User: The target is a phosphate transport regulator from Mucilaginibacter.

Target sequence: MEQAIARTFVPKHNRVFFKHFDHAAENVKVMSELLYEALEGSGDHESRPQYAQIAKLRAVSNEIKRAIFADSGRAFISPFERNDMCDLVTAIDTVAGYINISARRFSLYQPVQVSPAMKELVGLIVEMGNCLAKCVKHLTNIKSLGPISDACTQLRTLEHYADKVYNKAVAEVLVSETNVIELMKHNEILTALETTTDKAEKVAAVVEAIVVKNF

Starting binder: MSKQEKALELAKEVLRLMQAIEEDPDPDLIEELKDLAKELLDLLADIFAENPDDEALYNISDDQMEHIAKFLSKYAGVDVDEFMRRFRRR

This is the structural model for those sequences.
Amino acid sequence: MEQAIARTFVPKHNRVFFKHFDHAAENVKVMSELLYEALEGSGDHESRPQYAQIAKLRAVSNEIKRAIFADSGRAFISPFERNDMCDLVTAIDTVAGYINISARRFSLYQPVQVSPAMKELVGLIVEMGNCLAKCVKHLTNIKSLGPISDACTQLRTLEHYADKVYNKAVAEVLVSETNVIELMKHNEILTALETTTDKAEKVAAVVEAIVVKNF
Amino acid sequence: MSKQEKALELAKEVLRLMQAIEEDPDPDLIEELKDLAKELLDLLADIFAENPDDEALYNISDDQMEHIAKFLSKYAGVDVDEFMRRFRRR
């Protein structure tokens, strides 16, 4: 049985940072779910309300990042090194940024049929968003290291699988597509989705560095 | 080989290079990508100038074409505004 790592004291400053990190990660999870919902919608992609909602949540992510940067510059006591706090929120915000880029490319290019590969990649992004939110929650309310390690490993596993889905999808489009403009549209959507999964996996690397330094 | 077929083959090679560079950012491959992206943009401009009414071949809006041009120009250093003027004149 894994022993819980008890915290005997949580300063006020730590609670503020932890709330920000939890909010940033939950925001990414919600954005990923909205992207998936948008792909299940009907009508022109441009008209689907989830894309506007994703854009608003992208702005929220940036506000959270700015708050952590400002608070880390003023804090006398913080839960982690200043650079690590900035790195963590930057990594989370980058995922939010690429979910929004992906949404904008769907809205811009309006694919008549969302390919099975695109749907599978967005599904993986949802799984990674959930995993990322759990990972950050365990980091900000630490009881043991096992759940953090498990979430980081799962993020890497999901990214590896997403890379395989992406490479196969590009290979298939290169064989089957005969219109240069449609080829470029398809590639830009696939690339944004794959980059999103890469950035989600990067959060695991940052979390692991924080764990090594502090635990 | 038609310009359309050549443009398709150039685009495929551009995409293959992008994947290779993502795995290994070799400066020689990056320079080759820059050259091919420039050649592709020039060829697309020529195709649109020669086929202004071919909607079945190129069902694309100005906003979509501008985004693609910006994407390719990231590597090629091409003036996107000049390319778009050529595209819009079709």
């Amino acid at each position: 049985m894994e022993q819980a790592i008890a915290r005997t004291f949580v300063p006020k400053h730590n609670r503020v940072f932890f709330k920000h990190f939890d909010h940033a990660a939950e925001n990414v999870k919600v954005m990923s779910e909205l992207l998936y919902e948008a792909l299940e919608g009907s009508g022109d992609h441009e008209s689907r309300p989830q894309y506007a909602q994703i854009a608003k949540l992208r702005a929220v992510s940036n506000e959270i990042k700015r708050a952590i940067f400002a608070d880390s510059g003023r804090a006398f006591i913080s839960p982690f090194e200043r650079n690590d706090m900035c790195d963590l929120v930057t990594a989370i915000d980058t995922v939010a940024g690429y979910i929004n880029i992906s949404a904008r490319r769907f809205s811009l290019y309006q694919p008549v049929q969302v390919s099975p590969a695109m749907k599978e990649l967005v599904g993986l992004i949802v799984e990674m968003g959930n995993c990322l939110a759990k990972c950050v929650k365990h980091l900000t309310n630490i009881k043991s290291l096992g759940p953090i390690s498990d979430a980081c490993t799962q993020l890497r596993t999901l990214e590896h699988y997403a890379d395989k889905v992406y490479n196969k999808a590009v290979a298939e489009v290169l064989v089957s597509e005969t219109n240069v403009i449609e080829l470029m549209k398809h590639n830009e959507i696939l690339t944004a989705l794959e980059t999103t999964t890469d950035k989600a996996e990067k959060v695991a690397a940052v979390v692991e560095a924080i764990v090594v330094k502090n635990f | 080989m038609s310009k359309q077929e050549k443009a398709l083959e150039l685009a495929k090679e551009v995409l293959r290079l992008m994947q290779a560079i993502e795995e290994d950012p070799d400066p020689d491959l990056i320079e080759e990508l820059k050259d091919l992206a420039k050649e592709l943009l020039d060829l697309l401009a020529d195709i649109f100038a020669e086929n202004p009414d071919d909607e079945a071949l190129y069902n694309i809006s100005d906003d979509q074409m501008e985004h693609i041009a910006k994407f390719l120009s990231k590597y090629a250093g091409v003036d996107v505004d000049e390319f778009m003027r050529r595209f819009r004149r079709r």

Every structure here is predicted, and every outcome is inferred from those models rather than measured.

What happens with the binder mutant L8R/K12A/L57I/H67D?

Model: Binder L8 rests on target T178 and V180, while K12, the L57 backbone and H67 hydrogen-bond to target L174, N179 and Y109, respectively. The mutant is far inferior by the score, so the starting design remains the parent. It cannot be placed reliably on the target. Disturbing several contacts at once may be responsible, but no single mutation can be blamed.

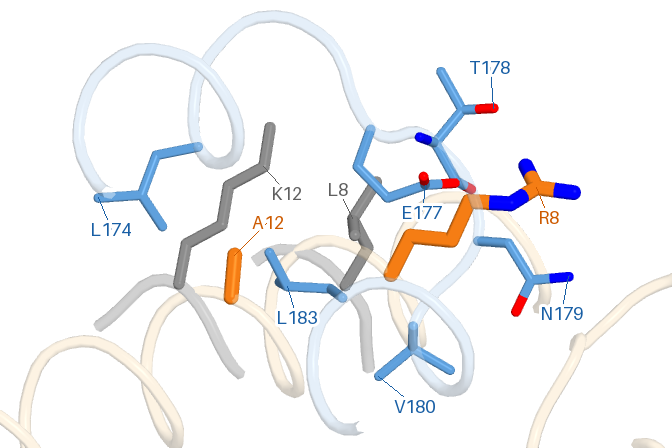
L8R/K12A is overlaid on the parent's pose near target L174, T178 and V180, with old side chains gray, new ones orange and target residues blue. These views use one predicted model apiece and draw its polar contacts as dashes; the description keeps to bonds found in a majority of the models.

User: What about E22R?

Model: E22, on the binder's first helix, sits near target E194, another negative charge. This mutant is superior by the score and becomes the parent. The arginine forms salt bridges with target D163 and E194, lies against Y166 and hydrogen-bonds to N167. Reversing the charge probably turns repulsion into attraction at this acidic patch.

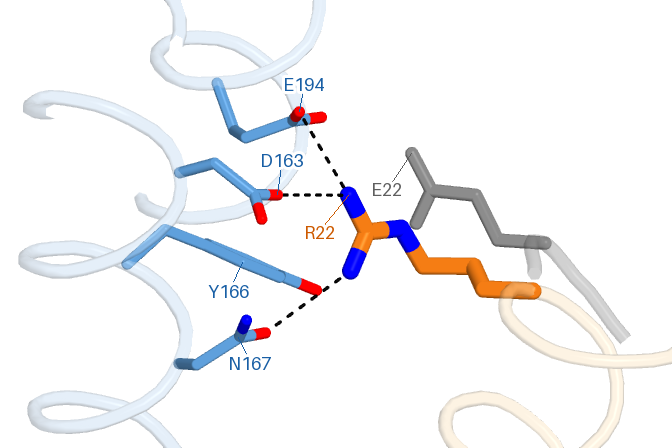
E22R is shown with target D163, Y166, N167 and E194.

User: How does S2T/A11G/D63E fare?

Model: Binder S2 makes no lasting contact, A11 grazes target V180, L183 and M184, and D63 just reaches target L108. By the score the mutant is superior, and all three mutations carry forward. T2 and G11 gain no contacts, but the longer E63 settles against target L108, and binder L8 and Y58 now meet target N179. A closer fit may explain the gain, though the mutations' contributions cannot be separated.

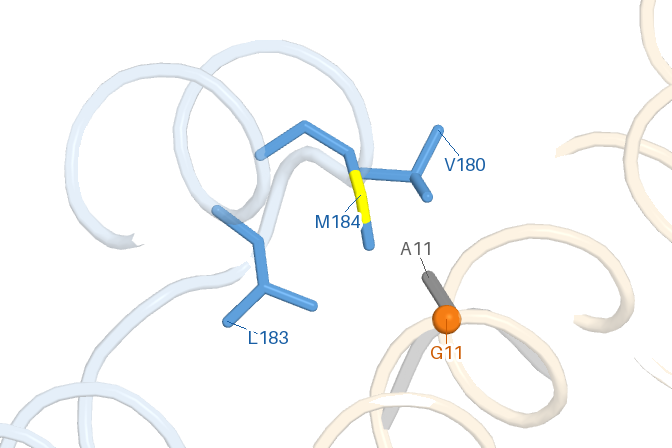
A11G appears beside target V180, L183 and M184.

User: And L8A/F71L/L72D?

Model: Binder L8 lies against target T178, N179 and V180. On the third helix, F71 contacts target E188 and L72 brushes target M184. The result is far inferior by the score, and the parent stays. A8 hardly reaches the target, while L71 and D72 keep their predecessors' contacts. Likely costs include the lost leucine packing at position 8 and a charge placed beside a nonpolar methionine.

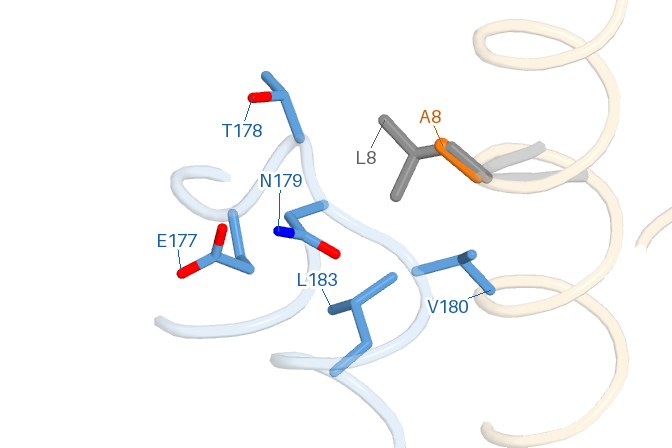
L8A is shown near target T178, N179 and V180.

User: What does K12W/R16M/Y58F/F71L do?

Model: Binder K12 and R16 both touch target L174, with K12 also bonding to its backbone. Y58 spans target N179, V180 and I181, and F71 meets target E188. This combination is inferior by the score and is dropped. W12 covers target V170 and L174 without the backbone bond, M16 loses contact, F58 keeps only target I181, and L71 still meets E188. The missing bond and narrower packing at position 58 may both matter.

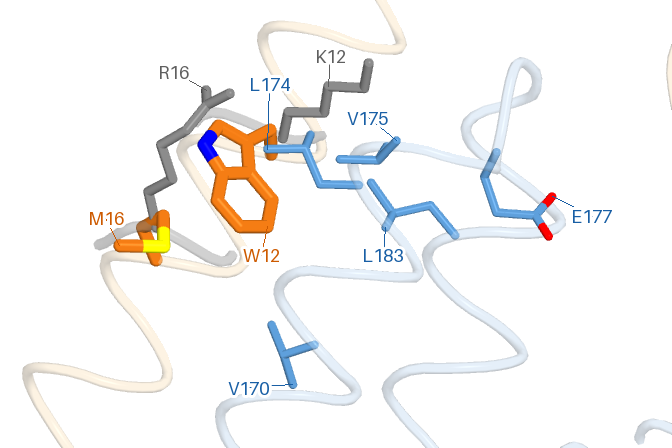
K12W/R16M is drawn with target V170, L174, V175 and E177.

User: What about I68F alone?

Model: I68, on the binder's third helix, nestles among target Y109, I181 and M184. Phenylalanine is inferior by the score, so isoleucine stays. The ring keeps target I181 and M184 but loses Y109. Both side chains are hydrophobic, which suggests that this site is sensitive to size and shape.

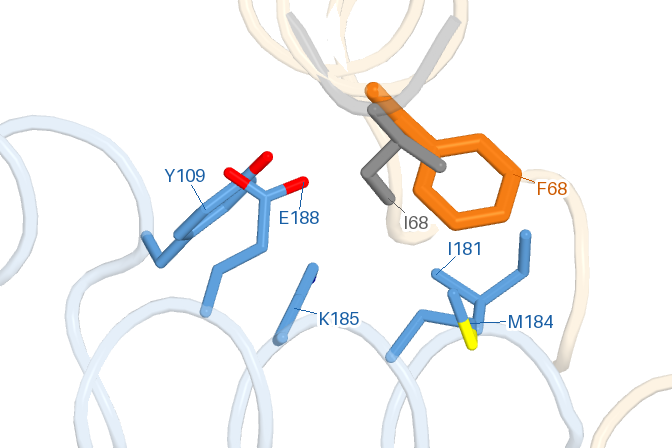
I68F is shown among target Y109, I181 and M184.

User: How does A7E/Q19L/L57V/E63R compare?

Model: Binder A7 touches target V180, and Q19 hydrogen-bonds to target Y166 while resting on V170. L57 skims target N179, and E63 leans on target L108. The score rates this mutant inferior, leaving the parent in place. R63 gains a salt bridge to target E46, but L19 loses target Y166, and E7 puts a charge against nonpolar V180. That mismatch is one plausible cost, since charged groups prefer to stay in water.

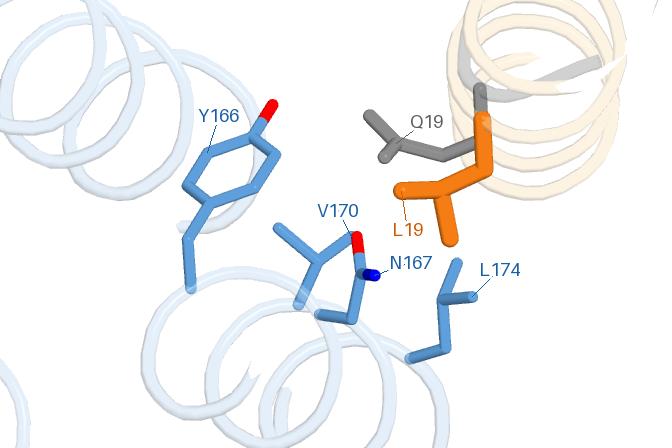
Q19L appears with target Y166, N167 and V170.

User: What happens with M18K?

Model: M18, on the binder's first helix, only grazes target N187. The mutant is about level with the parent by the score and is not kept. Lysine adds hydrogen bonds to target Y166 and T191, but these may only repay the cost of taking its charged tip out of water.

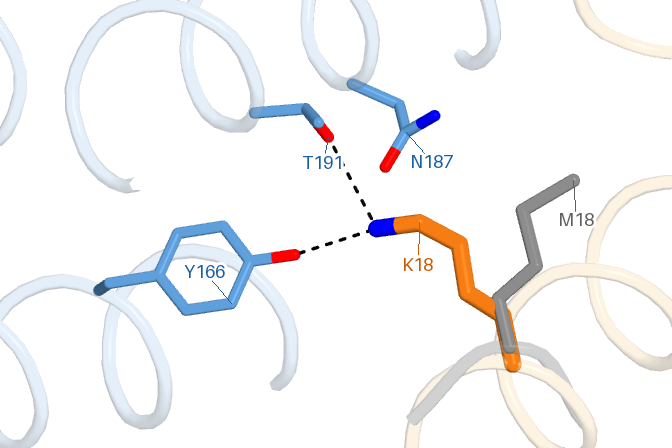
M18K is shown beside target Y166, N187 and T191.

User: And K12R/Q19V/L57I/I60L?

Model: Binder K12 bonds to the backbone of target L174, and Q19 to target Y166. In the binder's loop, L57 brushes target N179 and I60 sits on target I181. This set proves inferior by the score and is discarded. R12 adds a bond to the backbone of target E177, and L60 retains I181, while V19 loses target Y166 and I57 makes no steady contact. These mixed changes offer no clear cause.

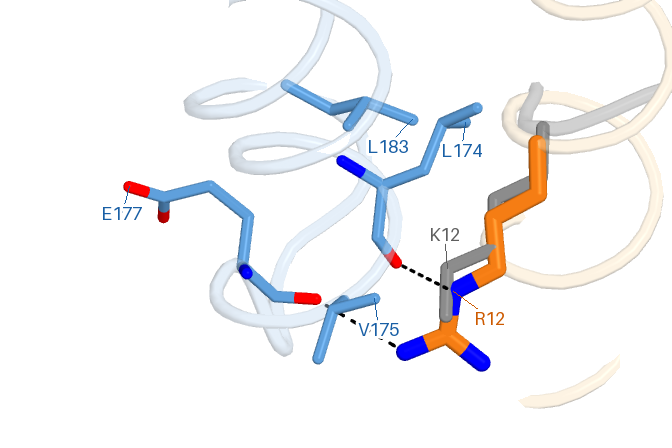
K12R is drawn near target L174, V175 and E177.

User: What comes of M18K/L33I/K38A/L43V?

Model: Binder M18 lightly touches target N187, whereas L33, K38 and L43, on the second helix, have no stable contact with the target. The mutant is superior by the score and becomes the new parent. K18 hydrogen-bonds to target Y166, N187 and T191, and the other three remain off the interface. Since M18K alone makes little difference, the second-helix mutations appear to contribute, perhaps by adjusting how the binder's helices fit together.

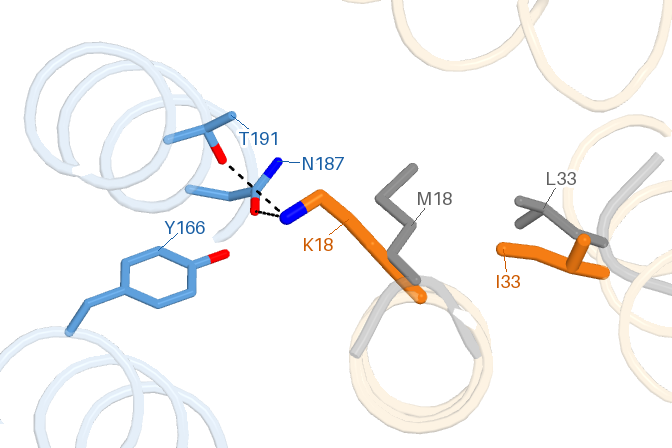
M18K/L33I is shown with target Y166, N187 and T191.

User: How about A7S/N59Y/M65F?

Model: Binder A7 rests on target V180, N59 just reaches target K185, and M65 lies against target I181. By the score this one is inferior, so the parent stands. S7 and Y59 keep similar contacts, but F65 no longer engages the target, and binder Y58 loses target V180. Reduced hydrophobic packing is a likely explanation.

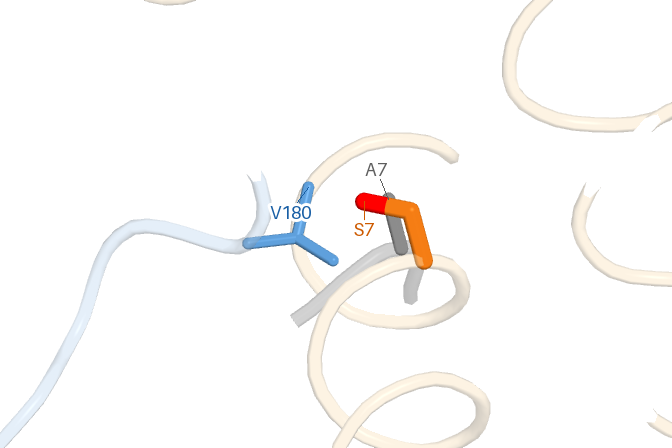
A7S appears next to target V180.

User: What does Q19F do?

Model: In this parent, binder Q19 hydrogen-bonds to target Y166 and N167 and also touches V170. The mutant is comparable by the score, and glutamine is retained. The ring lies against target N167 and makes neither bond. Those bonds therefore seem dispensable, which cautions against blaming position 19 alone for the earlier mutants containing Q19L or Q19V.

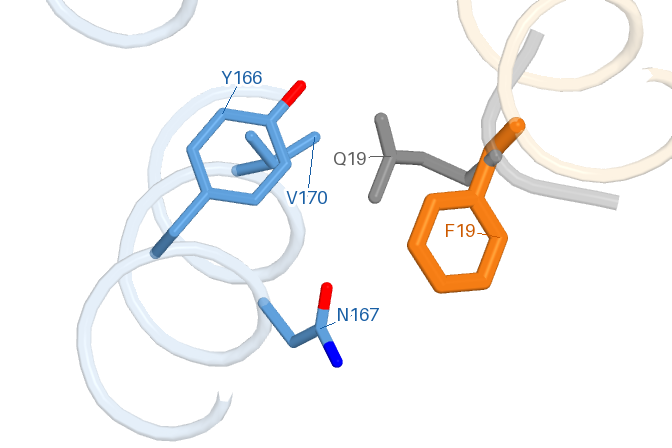
Q19F is shown with target Y166, N167 and V170.

User: And R16K/E23D/I60D?

Model: Binder R16 touches target L174, E23 has no lasting partner, and I60 covers target I181. The mutant comes out far inferior by the score and is set aside. K16 only skims L174, and D23 stays out of contact. D60 forms a salt bridge with target K185, but gives up I181 and approaches the negative charge of target E182. Lost packing and repulsion probably outweigh the bridge, although I60D is not tested alone.

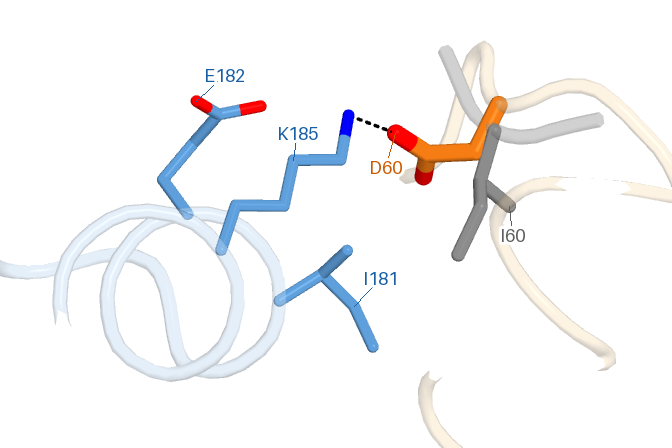
I60D is drawn beside target I181, E182 and K185.

User: How does R22K/A56E/I60V fare?

Model: Binder R22 pairs with target D163 and E194 and also contacts Y166 and N167. A56 is off the interface, and I60 rests on target I181. The score is essentially unchanged, and the parent stays. K22 keeps both salt bridges, V60 still meets I181, and E56 finds no partner. Preserving the positive charge and the nonpolar loop contact seems sufficient here.

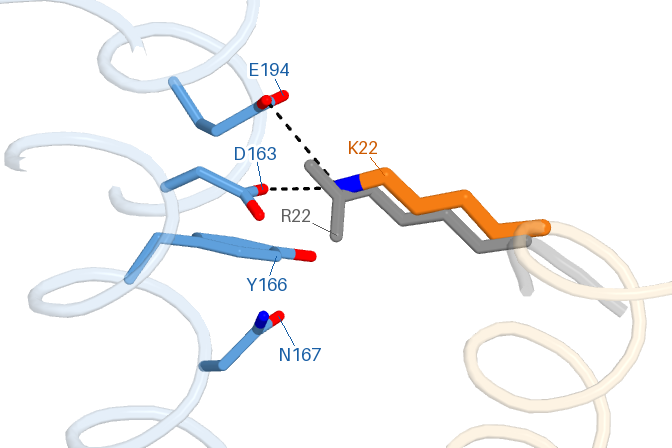
R22K appears among target D163, Y166, N167 and E194.

User: What about A7I/K18W/Q19L/N59Q?

Model: Binder A7 contacts target V180, and N59 grazes target K185. Between them, K18 and Q19 hydrogen-bond to target Y166, N167, N187 and T191. This mutant is far inferior by the score and is not carried forward. I7 and Q59 keep similar contacts, while W18 and L19 touch the target without those bonds. Binder E23 also ends up near the like charge of target D163. Added bulk and the loss of both polar side chains may disturb the fit.

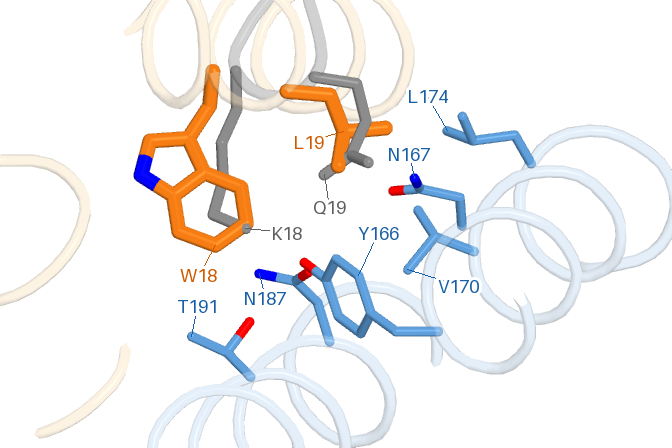
K18W/Q19L is shown with target Y166, V170, N187 and T191.

User: What happens with R16E?

Model: R16, on the binder's first helix, lies against target L174. Mutant and parent are roughly tied by the score, so arginine stays. Glutamate touches the same leucine, suggesting that this contact depends on the side chain's carbon stem more than its charge.

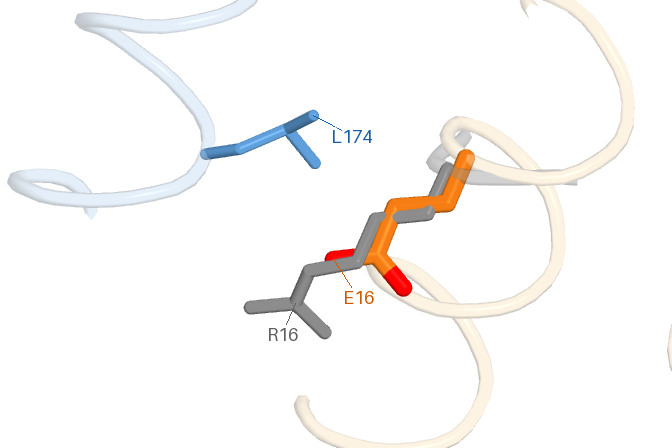
R16E is drawn next to target L174.

User: And R22K by itself?

Model: Binder R22 bridges to target D163 and E194, leans on Y166 and bonds to N167. Lysine is about equal by the score, and the parent is retained. It keeps both salt bridges while losing the other contacts, so positive charge is probably what matters most here.

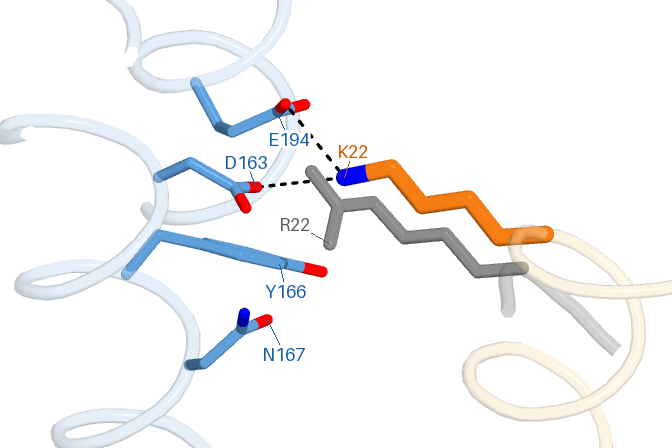
R22K is shown with target D163, Y166, N167 and E194.

User: Which design is best overall, and what does this target want from a binder?

Model: The best carries S2T/A11G/M18K/E22R/L33I/K38A/L43V/D63E. It is far superior to the start by the score, and its interface is predicted with confidence.

Final binder: MTKQEKALELGKEVLRLKQAIREDPDPDLIEEIKDLAAELLDVLADIFAENPDDEALYNISDEQMEHIAKFLSKYAGVDVDEFMRRFRRR

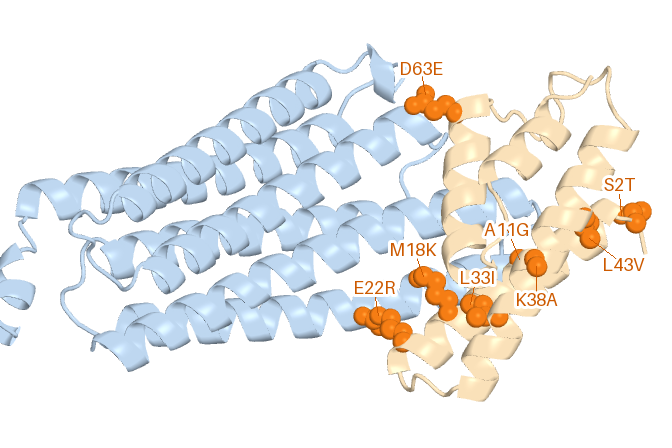
The final complex shows the target in pale blue and the binder in pale orange, with side chains that differ from the start as orange spheres.

The predictions favor hydrophobic coverage of target L174, V180, I181, L183 and M184. The binder supplies it through A7, L8 and L15 on the first helix, Y58 and I60 in the loop, and M65 and I68 on the third helix. Isoleucine is preferred to phenylalanine at position 68, and valine appears acceptable at 60. Around this patch, binder K12 bonds to the target backbone, E63, Q64 and H67 meet target L108, and F71 meets target M184 and E188.

The clearest predicted preference is for arginine or lysine at binder position 22, facing target D163 and E194. Lysine at 18 suits its polar surroundings, but accompanies a gain only alongside the second-helix mutations. Positions 16 and 19 are more forgiving, accepting glutamate and phenylalanine, respectively.

The predictions disfavor an acidic residue at binder position 22. Less certainly, because the evidence comes from combined mutations, they also disfavor shrinking or charging L8, placing acids at 7, 60 or 72, and putting large rings at 12, 18 or 65. An extra hydrogen bond or salt bridge does not by itself ensure stronger predicted binding, especially when it displaces hydrophobic packing.